Mutations in a minibinder against a Pseudonocardia polyketide cyclase/dehydrase

The target was a polyketide cyclase/dehydrase from Pseudonocardia.

Target sequence: MVGVQRVMTVRTPAETVLRYLSDHGNSEIWDPTVRSSTRSDGGGPIVVGAAWRTVAVWGGRESELDHTLQELTAGRVVFVAENPAVSATEEIVVEPAEGGGSVVSFHARVRLKGLLKLAAPFLRREFERHGDELERILPPVLERLQGSAPAPPP

Starting binder: SNAAAIAFLKALIAAVELQLDEATAAAKKVHKKKYKKKSKFKSSKSIKKLVKYYDNQQDILEFDLDVLRRLLKQYKAEQ

Folding the sequences together gives this model.
């Protein structure tokens, strides 16, 4: 099991952030490992059971994963991802912050299967680098959702 | 030190390469059976499932090798 967690503060309201992140198709924009994420359940509303076929680039190789929205509440989004080589859980918690913004907590846990799981201790640095990229890329993407001018100085 | 990690990763790569060789050989045997026309009593669905299974095993093991070789390259570069 290899995991990564990051906490980010953004000025975008929690409801807007949660709505954006509950659509895994948007991960093409904010997750540099995702080449594409396309509805695989025929489309429609984003509700529990919504599904995407995701093409990810990792380890120099494209992989396909099936993502499913497992949980969607007012403050929490959970995706589970599966293919023959790996399984993963992506948990996103969004809480209102002072000043009308949000605190966004992202926690990914990946289980490697077969002989590859013996390499899990060696993958920690790679997952931490991905977490650093996420922390750099995601906040500006979320900030653009409100089309906002910068907050005034204190 | 990285020397121990490099040795372990090399051994793991060799183990996965052996598994890939075995899966490739098995896939060849099943693909040859796919072209036989003789038995109406054997289901073509059974043969198609075996073809899909071994092709999928090759894909998994090739993915595993790509990951392990990238890790090995990283640990060698950090010595």
């Amino acid at each position: 099991m290899v995991g990564v967690q990051r906490v980010m503060t953004v000025r975008t309201p929690a409801e807007t952030v949660l709505r954006y992140l509950s659509d895994h198709g948007n991960s093409e924009i904010w997750d540099p490992t995702v080449r594409s994420s396309t509805r695989s359940d025929g489309g429609g509303p984003i509700v529990v059971g919504a599904a995407w076929r995701t093409v990810a680039v990792w380890g120099g190789r494209e992989s396909e994963l099936d993502h499913t929205l497992q949980e969607l509440t007012a403050g929490r989004v959970v995706f589970v991802a599966e293919n023959p080589a790996v399984s993963a859980t992506e948990e996103i918690v969004v809480e209102p912050a002072e000043g009308g913004g949000s605190v966004v907590s992202f926690h990914a846990r990946v289980r490697l299967k077969g002989l590859l799981k013996l390499a899990a201790p060696f993958l920690r640095r790679e997952f931490e680098r991905h977490g650093d990229e996420l922390e750099r890329i995601l906040p500006p993407v979320l900030e653009r959702l409100q089309g906002s001018a910068p907050a005034p100085p204190p | 030190s990285n020397a121990a990690a490099i040795a372990f990763l090399k051994a793991l790569i060799a183990a996965v390469e052996l598994q890939l060789d075995e899966a490739t050989a098995a896939a060849k045997k099943v693909h040859k059976k796919k072209y036989k026309k003789k038995s109406k009593f054997k289901s073509s669905k059974s043969i198609k499932k075996l073809v899909k299974y071994y092709d999928n095993q090759q894909d998994i093991l090739e993915f595993d090798l790509d990951v392990l070789r990238r890790l090995l390259k990283q640990y060698k570069a950090e010595q």

All structures and all changes in binding described here came from computation, not from experiment.

Candidate 1. Leu71→Glu, in the binder's second helix, scored below the starting design and was dropped. The leucine had rested against Phe122 and Leu123 on a target helix, and with glutamate the binder could no longer be placed reliably. A carboxylate is costly to strip of water, and these two nonpolar partners probably offered nothing in return.

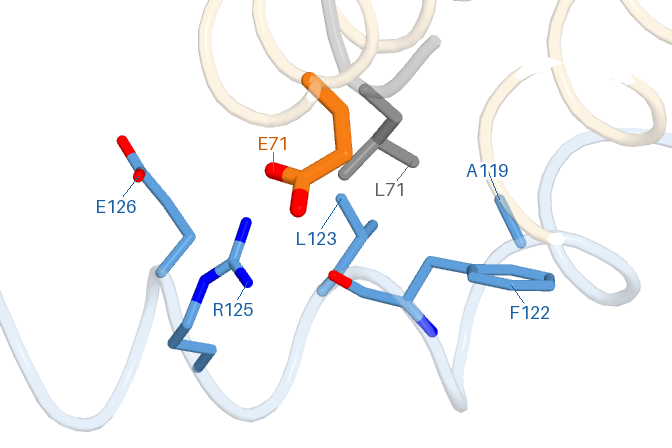
Leu71→Glu near target Phe122 and Leu123, with the old side chain in gray, the new one in orange and target residues in blue. In every panel, a dashed line is a polar contact in that particular model; the text counts only contacts that most of the models share.

Candidate 2. With Asn56→Asp + Ile60→Arg + Asp66→Ala, all in the second helix, predicted binding was stronger, and this became the best design so far. Arg60 kept the isoleucine's contacts with target loop residues Pro84 and Ala85, plausibly through its long aliphatic stem. Position 56 lost a faint contact with Pro84, and position 66 gave up a salt bridge to target Arg61, while binder Leu12 reached target Leu115. These contacts did not clearly explain the gain, and no single mutation could be credited.

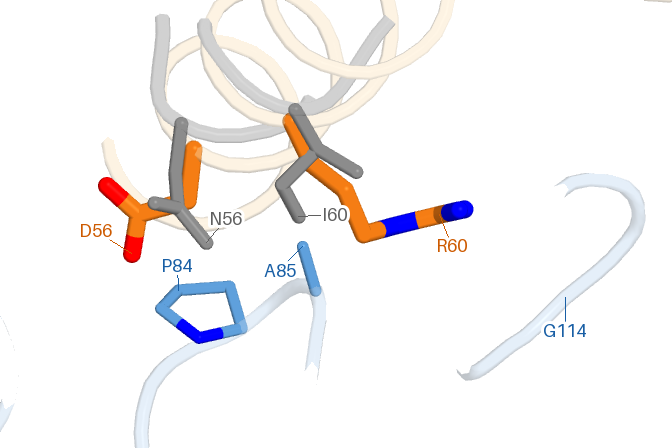
Ile60→Arg and Asn56→Asp with target Pro84, Ala85 and Gly114.

Candidate 3. Phe63→Ala + Ala66→Pro + Tyr75→Lys was predicted to be very harmful and was discarded. Binder Phe63 had lain against target Arg61, Ser63 and Ala85, and binder Tyr75 against target Phe122. Both rings were now gone, and no dependable complex emerged. Proline, which lacks a backbone hydrogen-bond donor, may also have distorted the second helix.

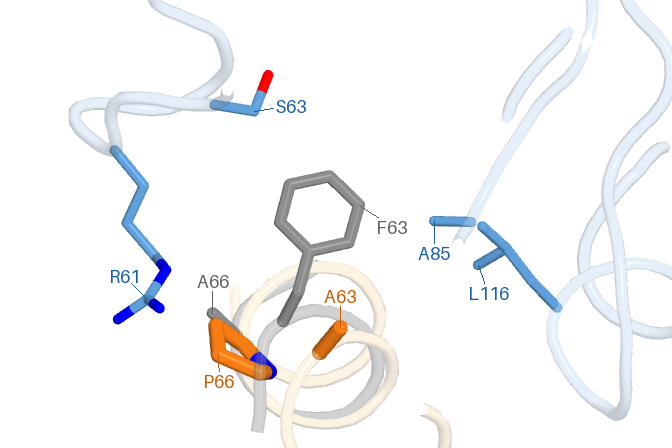
Phe63→Ala and Ala66→Pro beside target Arg61, Ser63, Ala85 and Leu116.

Candidate 4. Leu18→Lys + Asp64→Ser scored above the best design so far and replaced it. Position 18, in the first helix, made no lasting contact with either side chain. Ser64 touched target Leu116 as the aspartate had, and a small neutral group may have suited that hydrophobic neighbor better than a charge, although neither mutation was tested alone. Elsewhere, binder Asp59 met target Pro84, and binder Arg70 shifted from target Gly59 to Trp58.

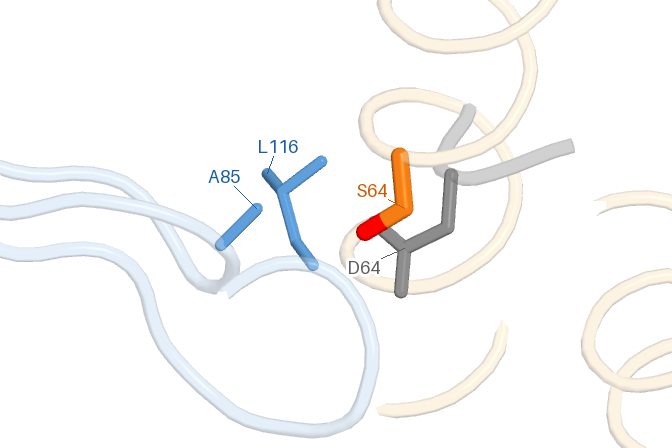
Asp64→Ser next to target Ala85 and Leu116.

Candidate 5. Leu9→Arg + Val16→Leu + Gln19→Pro made the design far less likely to bind, by the model, and was not kept. In the first helix, Leu9 had contacted target Phe122, while Val16 and Gln19 had met target Leu115. The variant had no trustworthy placement. A charge in a nonpolar patch, crowding at position 16 and a helix-breaking proline were all possible causes.

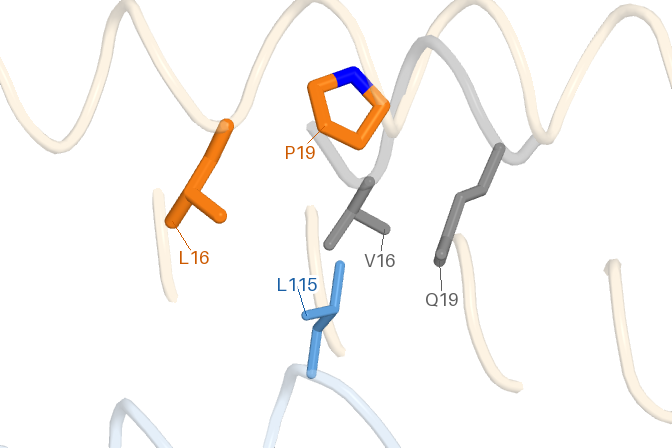
Val16→Leu and Gln19→Pro near target Leu115, with the variant laid onto the earlier design's pose.

Candidate 6. Gln19→Val + Val67→Tyr scored far below the best design so far. Binder Gln19 had touched target Leu115, and binder Val67 had nestled against target Leu116 and Leu123. After the change, the binding orientation was uncertain. Tyrosine may have been too large for the valine's space, though the mutation at 19 could have contributed.

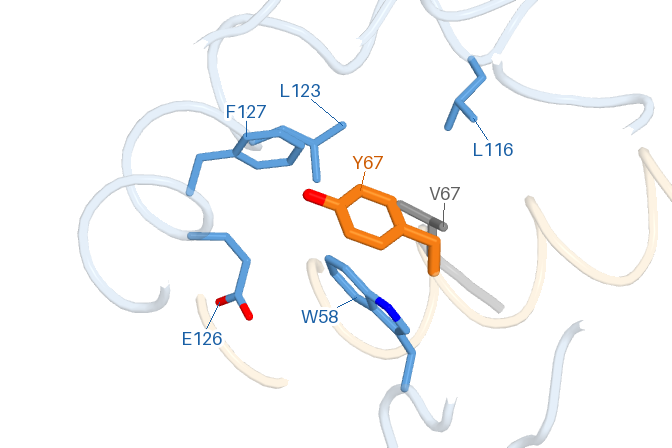
Val67→Tyr, superimposed on the earlier design's pose, among target Trp58, Leu116, Leu123 and Phe127.

Candidate 7. After Gln19→Tyr + Asp56→Glu + Glu78→Leu, predicted binding was much weaker, and the set was rejected. Tyr19 still met target Leu115, and Glu56 still grazed target Pro84. Leu78, however, lost the glutamate's salt bridges to target Arg125 and Arg129, and binder Leu12 parted from Leu115. The missing charge pairing was the most visible explanation, but it was not isolated.

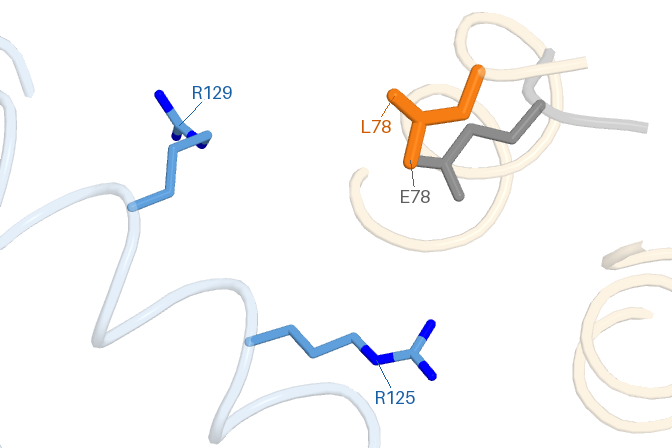
Glu78→Leu opposite target Arg125 and Arg129.

Candidate 8. Leu9→Phe was predicted to be helpful and was carried forward. Like the leucine, the phenylalanine lay against target Phe122, where its broader aromatic surface probably made a better partner for the ring. Binder Asp56, Arg60 and Phe63 gained contacts with target Pro84, Lys113 and Leu116, respectively. Binder Ala5 left Phe122, binder Arg70 left target Trp58, and binder Gln74 lost a hydrogen bond to target Glu126, suggesting that the whole interface had resettled.

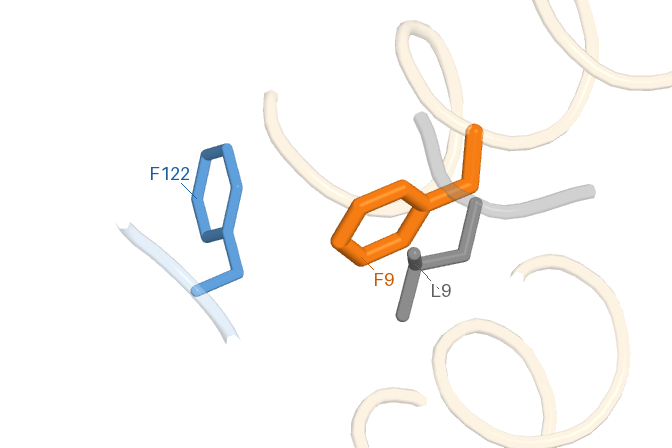
Leu9→Phe beside target Phe122.

Candidate 9. Ser46→Glu + Gln58→Val + Arg70→Met scored about level with the best design so far and was not adopted. Positions 46 and 58, in the second helix, stayed out of steady contact. Met70 lost the arginine's salt bridge to target Glu126 but lay against that residue and Gly59, while binder Gln74 hydrogen-bonded to Glu126. The salt bridge therefore appeared replaceable.

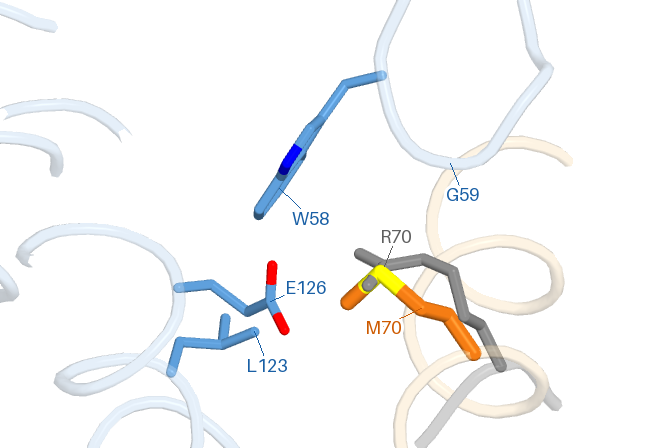
Arg70→Met with target Trp58, Gly59, Leu123 and Glu126.

Candidate 10. Asp56→Val + Ala66→Trp left predicted binding essentially unchanged, and neither was retained. Valine preserved the contact with target Pro84. Where alanine had only brushed target Arg61, tryptophan spread across Trp58, Gly59 and Arg61. Losses elsewhere may have offset the added surface: binder Asp59, Arg60 and Glu62 separated from target Pro84, Lys113 and Arg61, respectively.

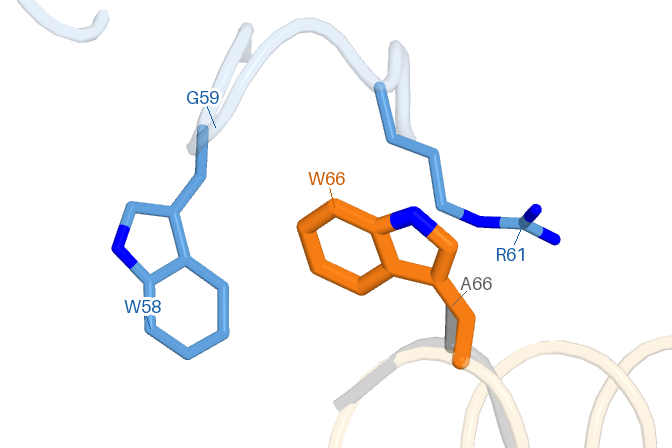
Ala66→Trp alongside target Trp58, Gly59 and Arg61.

Candidate 11. Leu61→Asp was predicted to be harmless but brought no gain and was left out. Neither side chain engaged the target from this second-helix position, which probably explained why so sharp a chemical change was tolerated. Binder Arg70 came near the similarly charged target Arg129 without evident cost.

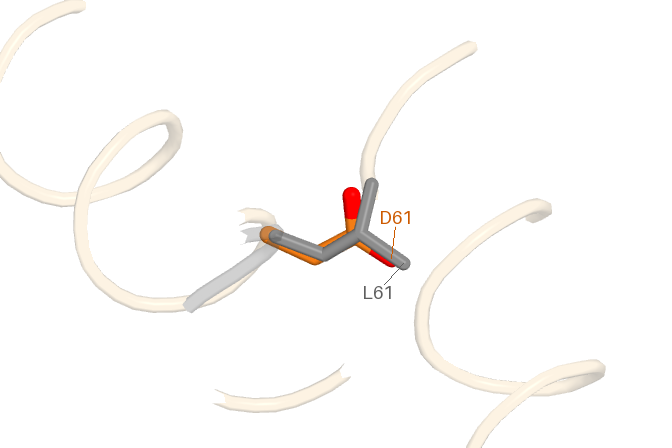
Leu61→Asp, with no target residue close enough to be drawn.

Candidate 12. Gln74→Leu scored below the best design so far. The glutamine had no persistent contact in that design, whereas leucine leaned on target Glu126, perhaps shielding the carboxylate from water without offering a hydrogen bond. Binder Asp59 and Arg60 also lost target Pro84 and Lys113, respectively, but candidate 10 had tolerated those same losses.

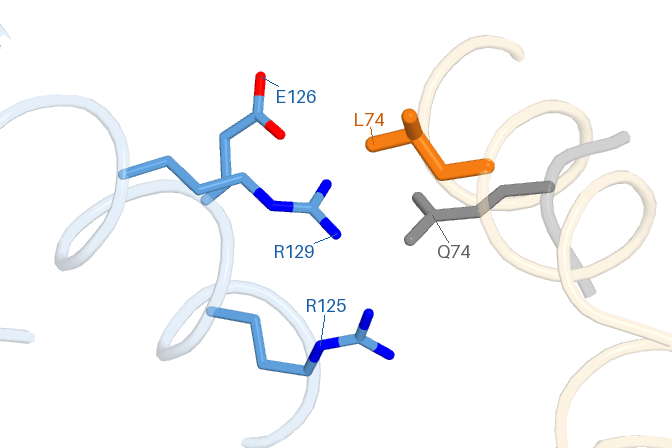
Gln74→Leu near target Arg125, Glu126 and Arg129.

Candidate 13. With Arg70→Lys the design was about as likely to bind, by the model, so arginine stayed. Lysine maintained the salt bridge to target Glu126 and touched Trp58 instead of Gly59, while binder Gln74 hydrogen-bonded to Glu126. One long, flexible cation seemed to serve as well as the other.

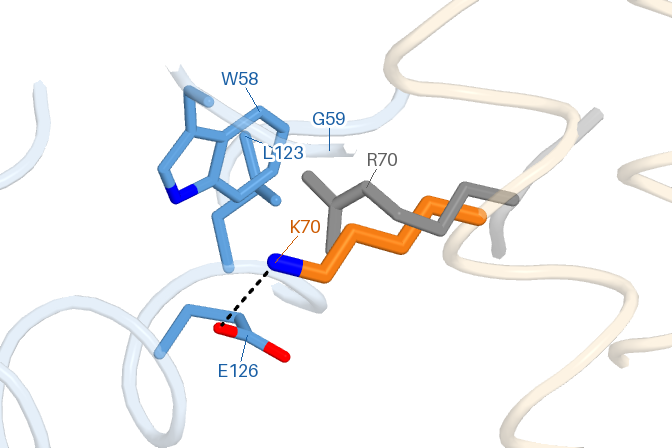
Arg70→Lys among target Trp58, Gly59, Leu123 and Glu126.

Candidate 14. Phe8→Tyr, in the first helix, was predicted to be neutral and was not taken up. The ring remained against target Leu118 and Phe122, and the tyrosine added a hydrogen bond to the Leu118 backbone. Such a bond may merely have replaced one to water. The salt bridge between binder Glu62 and target Arg61 also disappeared.

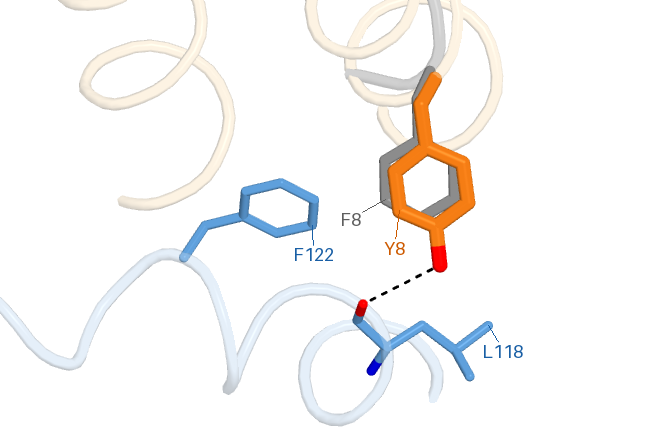
Phe8→Tyr beside target Leu118 and Phe122.

Candidate 15. Leu12→Val + Arg70→His + Tyr75→Arg gave far weaker predicted binding and was set aside. The shorter Val12 only skimmed target Leu115 and Leu118, and His70 made a hydrogen bond to target Glu126 in place of a salt bridge. Arg75 exchanged a ring contact with target Phe122 for proximity to the positive Arg125. Since position 70 had accepted other residues, looser packing at 12 and repulsion at 75 seemed the likelier causes.

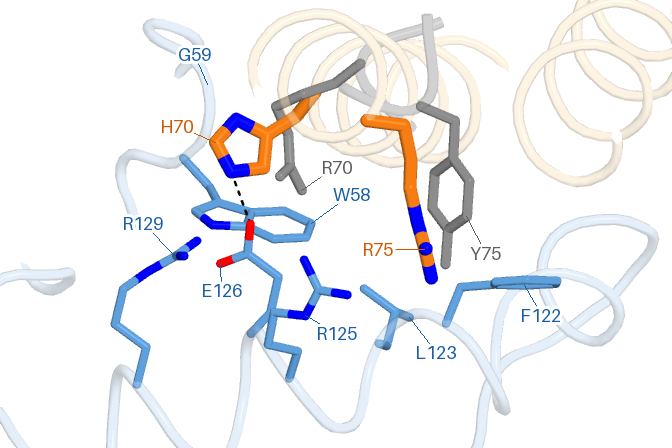
Arg70→His and Tyr75→Arg with target Trp58, Phe122, Arg125 and Glu126.

Candidate 16. Leu12→Phe by itself scored far below the best design so far. Leucine had fitted against target Leu118, but with phenylalanine the model found no convincing arrangement of the two proteins. Both side chains are hydrophobic, so the ring's bulk and rigidity were the probable obstacle.

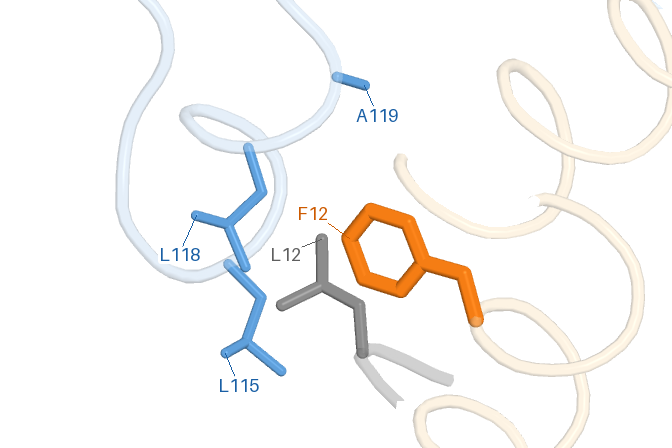
Leu12→Phe near target Leu115, Leu118 and Ala119.

Candidate 17. Glu62→Pro was predicted to be strongly harmful and was rejected. The salt bridge to target Arg61 vanished, and binder Asp56 and Arg60 lost target Pro84 and Lys113, respectively. Candidates 10 and 14 had shed the same bridge without a net penalty, which pointed to proline's disturbance of the second helix as the larger problem.

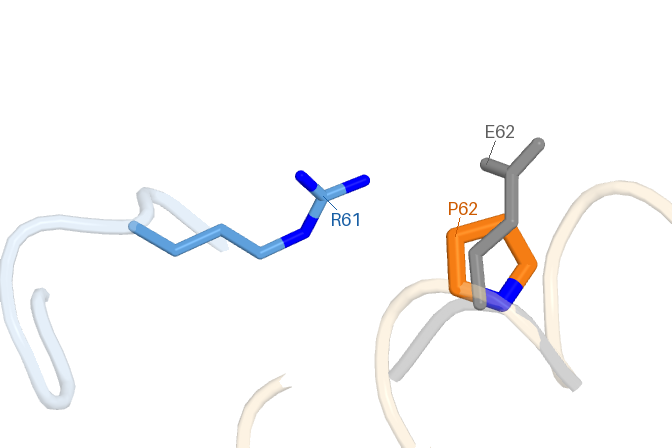
Glu62→Pro opposite target Arg61.

Candidate 18. Phe9→Val + Phe63→Leu + Glu78→Ile left the design much less likely to bind, by the model, and was dropped. Val9 no longer reached target Phe122. Leu63 touched target Pro84 and Ala85 but surrendered the ring's contacts with Trp58, Ser63 and Leu116. Ile78 merely grazed target Arg125, where glutamate had formed a salt bridge. Any of these losses could have mattered, and new contacts elsewhere apparently did not compensate.

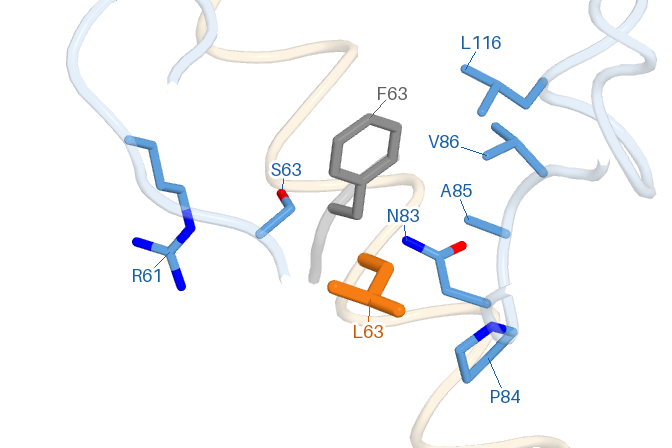
Phe63→Leu among target Arg61, Ser63, Pro84, Ala85 and Leu116.

Candidate 19. Ser43→Ala + Glu62→Lys scored below the best design so far. Position 43, in a binder loop, had no stable contact before or after, while Lys62 forfeited the salt bridge to target Arg61. Because that bridge had seemed dispensable, a positive charge near the arginine may have been the real cost, although an effect of the loop mutation could not be excluded.

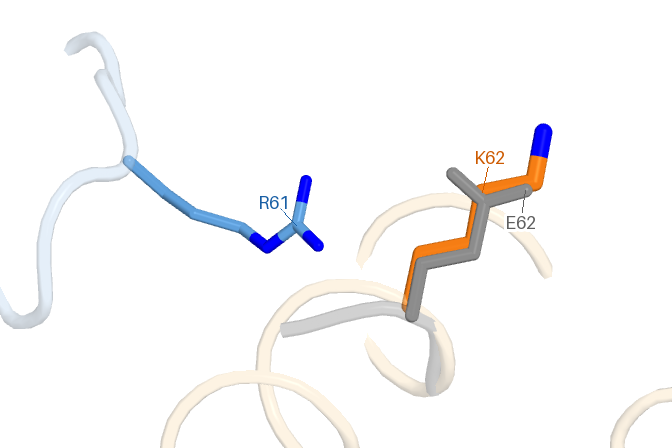
Glu62→Lys near target Arg61.

The best design overall was candidate 8, which scored far above the start and carried Leu9→Phe + Leu18→Lys + Asn56→Asp + Ile60→Arg + Asp64→Ser + Asp66→Ala. Its interface was predicted with confidence.

Final binder: SNAAAIAFFKALIAAVEKQLDEATAAAKKVHKKKYKKKSKFKSSKSIKKLVKYYDDQQDRLEFSLAVLRRLLKQYKAEQ

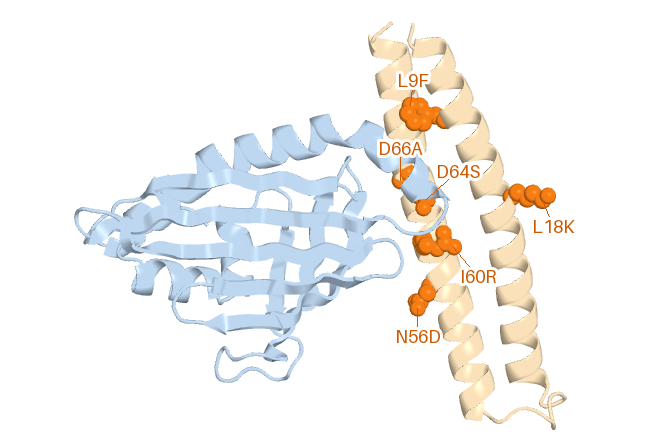
The whole final complex, with the target in pale blue, the binder in pale orange and side chains that differ from the start as orange spheres.

The predictions favored a binder whose two helices covered the target's hydrophobic Leu115, Leu116, Leu118, Phe122 and Leu123 with side chains of fitting size. Target Phe122 was met by binder Phe8, Phe9, Leu71 and Tyr75; phenylalanine outdid leucine at 9, and tyrosine served equally at 8. Binder Leu12, Val16, Val67 and Leu68 supplied aliphatic contacts, while the ring of Phe63 spanned target Trp58, Ala85 and Leu116.

Around this core, the favored binder residues were mostly polar: Asp56 and Arg60 by the target's Pro84 loop, neutral Ser64 by target Leu116, and Glu62 and Glu78 facing target Arg61 and Arg125. Most of that evidence came from combined mutations. Binder positions 61 and 70 were permissive, and 66 accepted alanine or tryptophan.

Single mutations argued against an acid at binder position 71, a bulky ring at 12, leucine at 74 and proline at 62. Combined mutations suggested, less certainly, avoiding other helical prolines, smaller side chains at 9, 12 and 63, a much larger one at 67, positive charge at 9, 62 and 75, and loss of the acid at 78.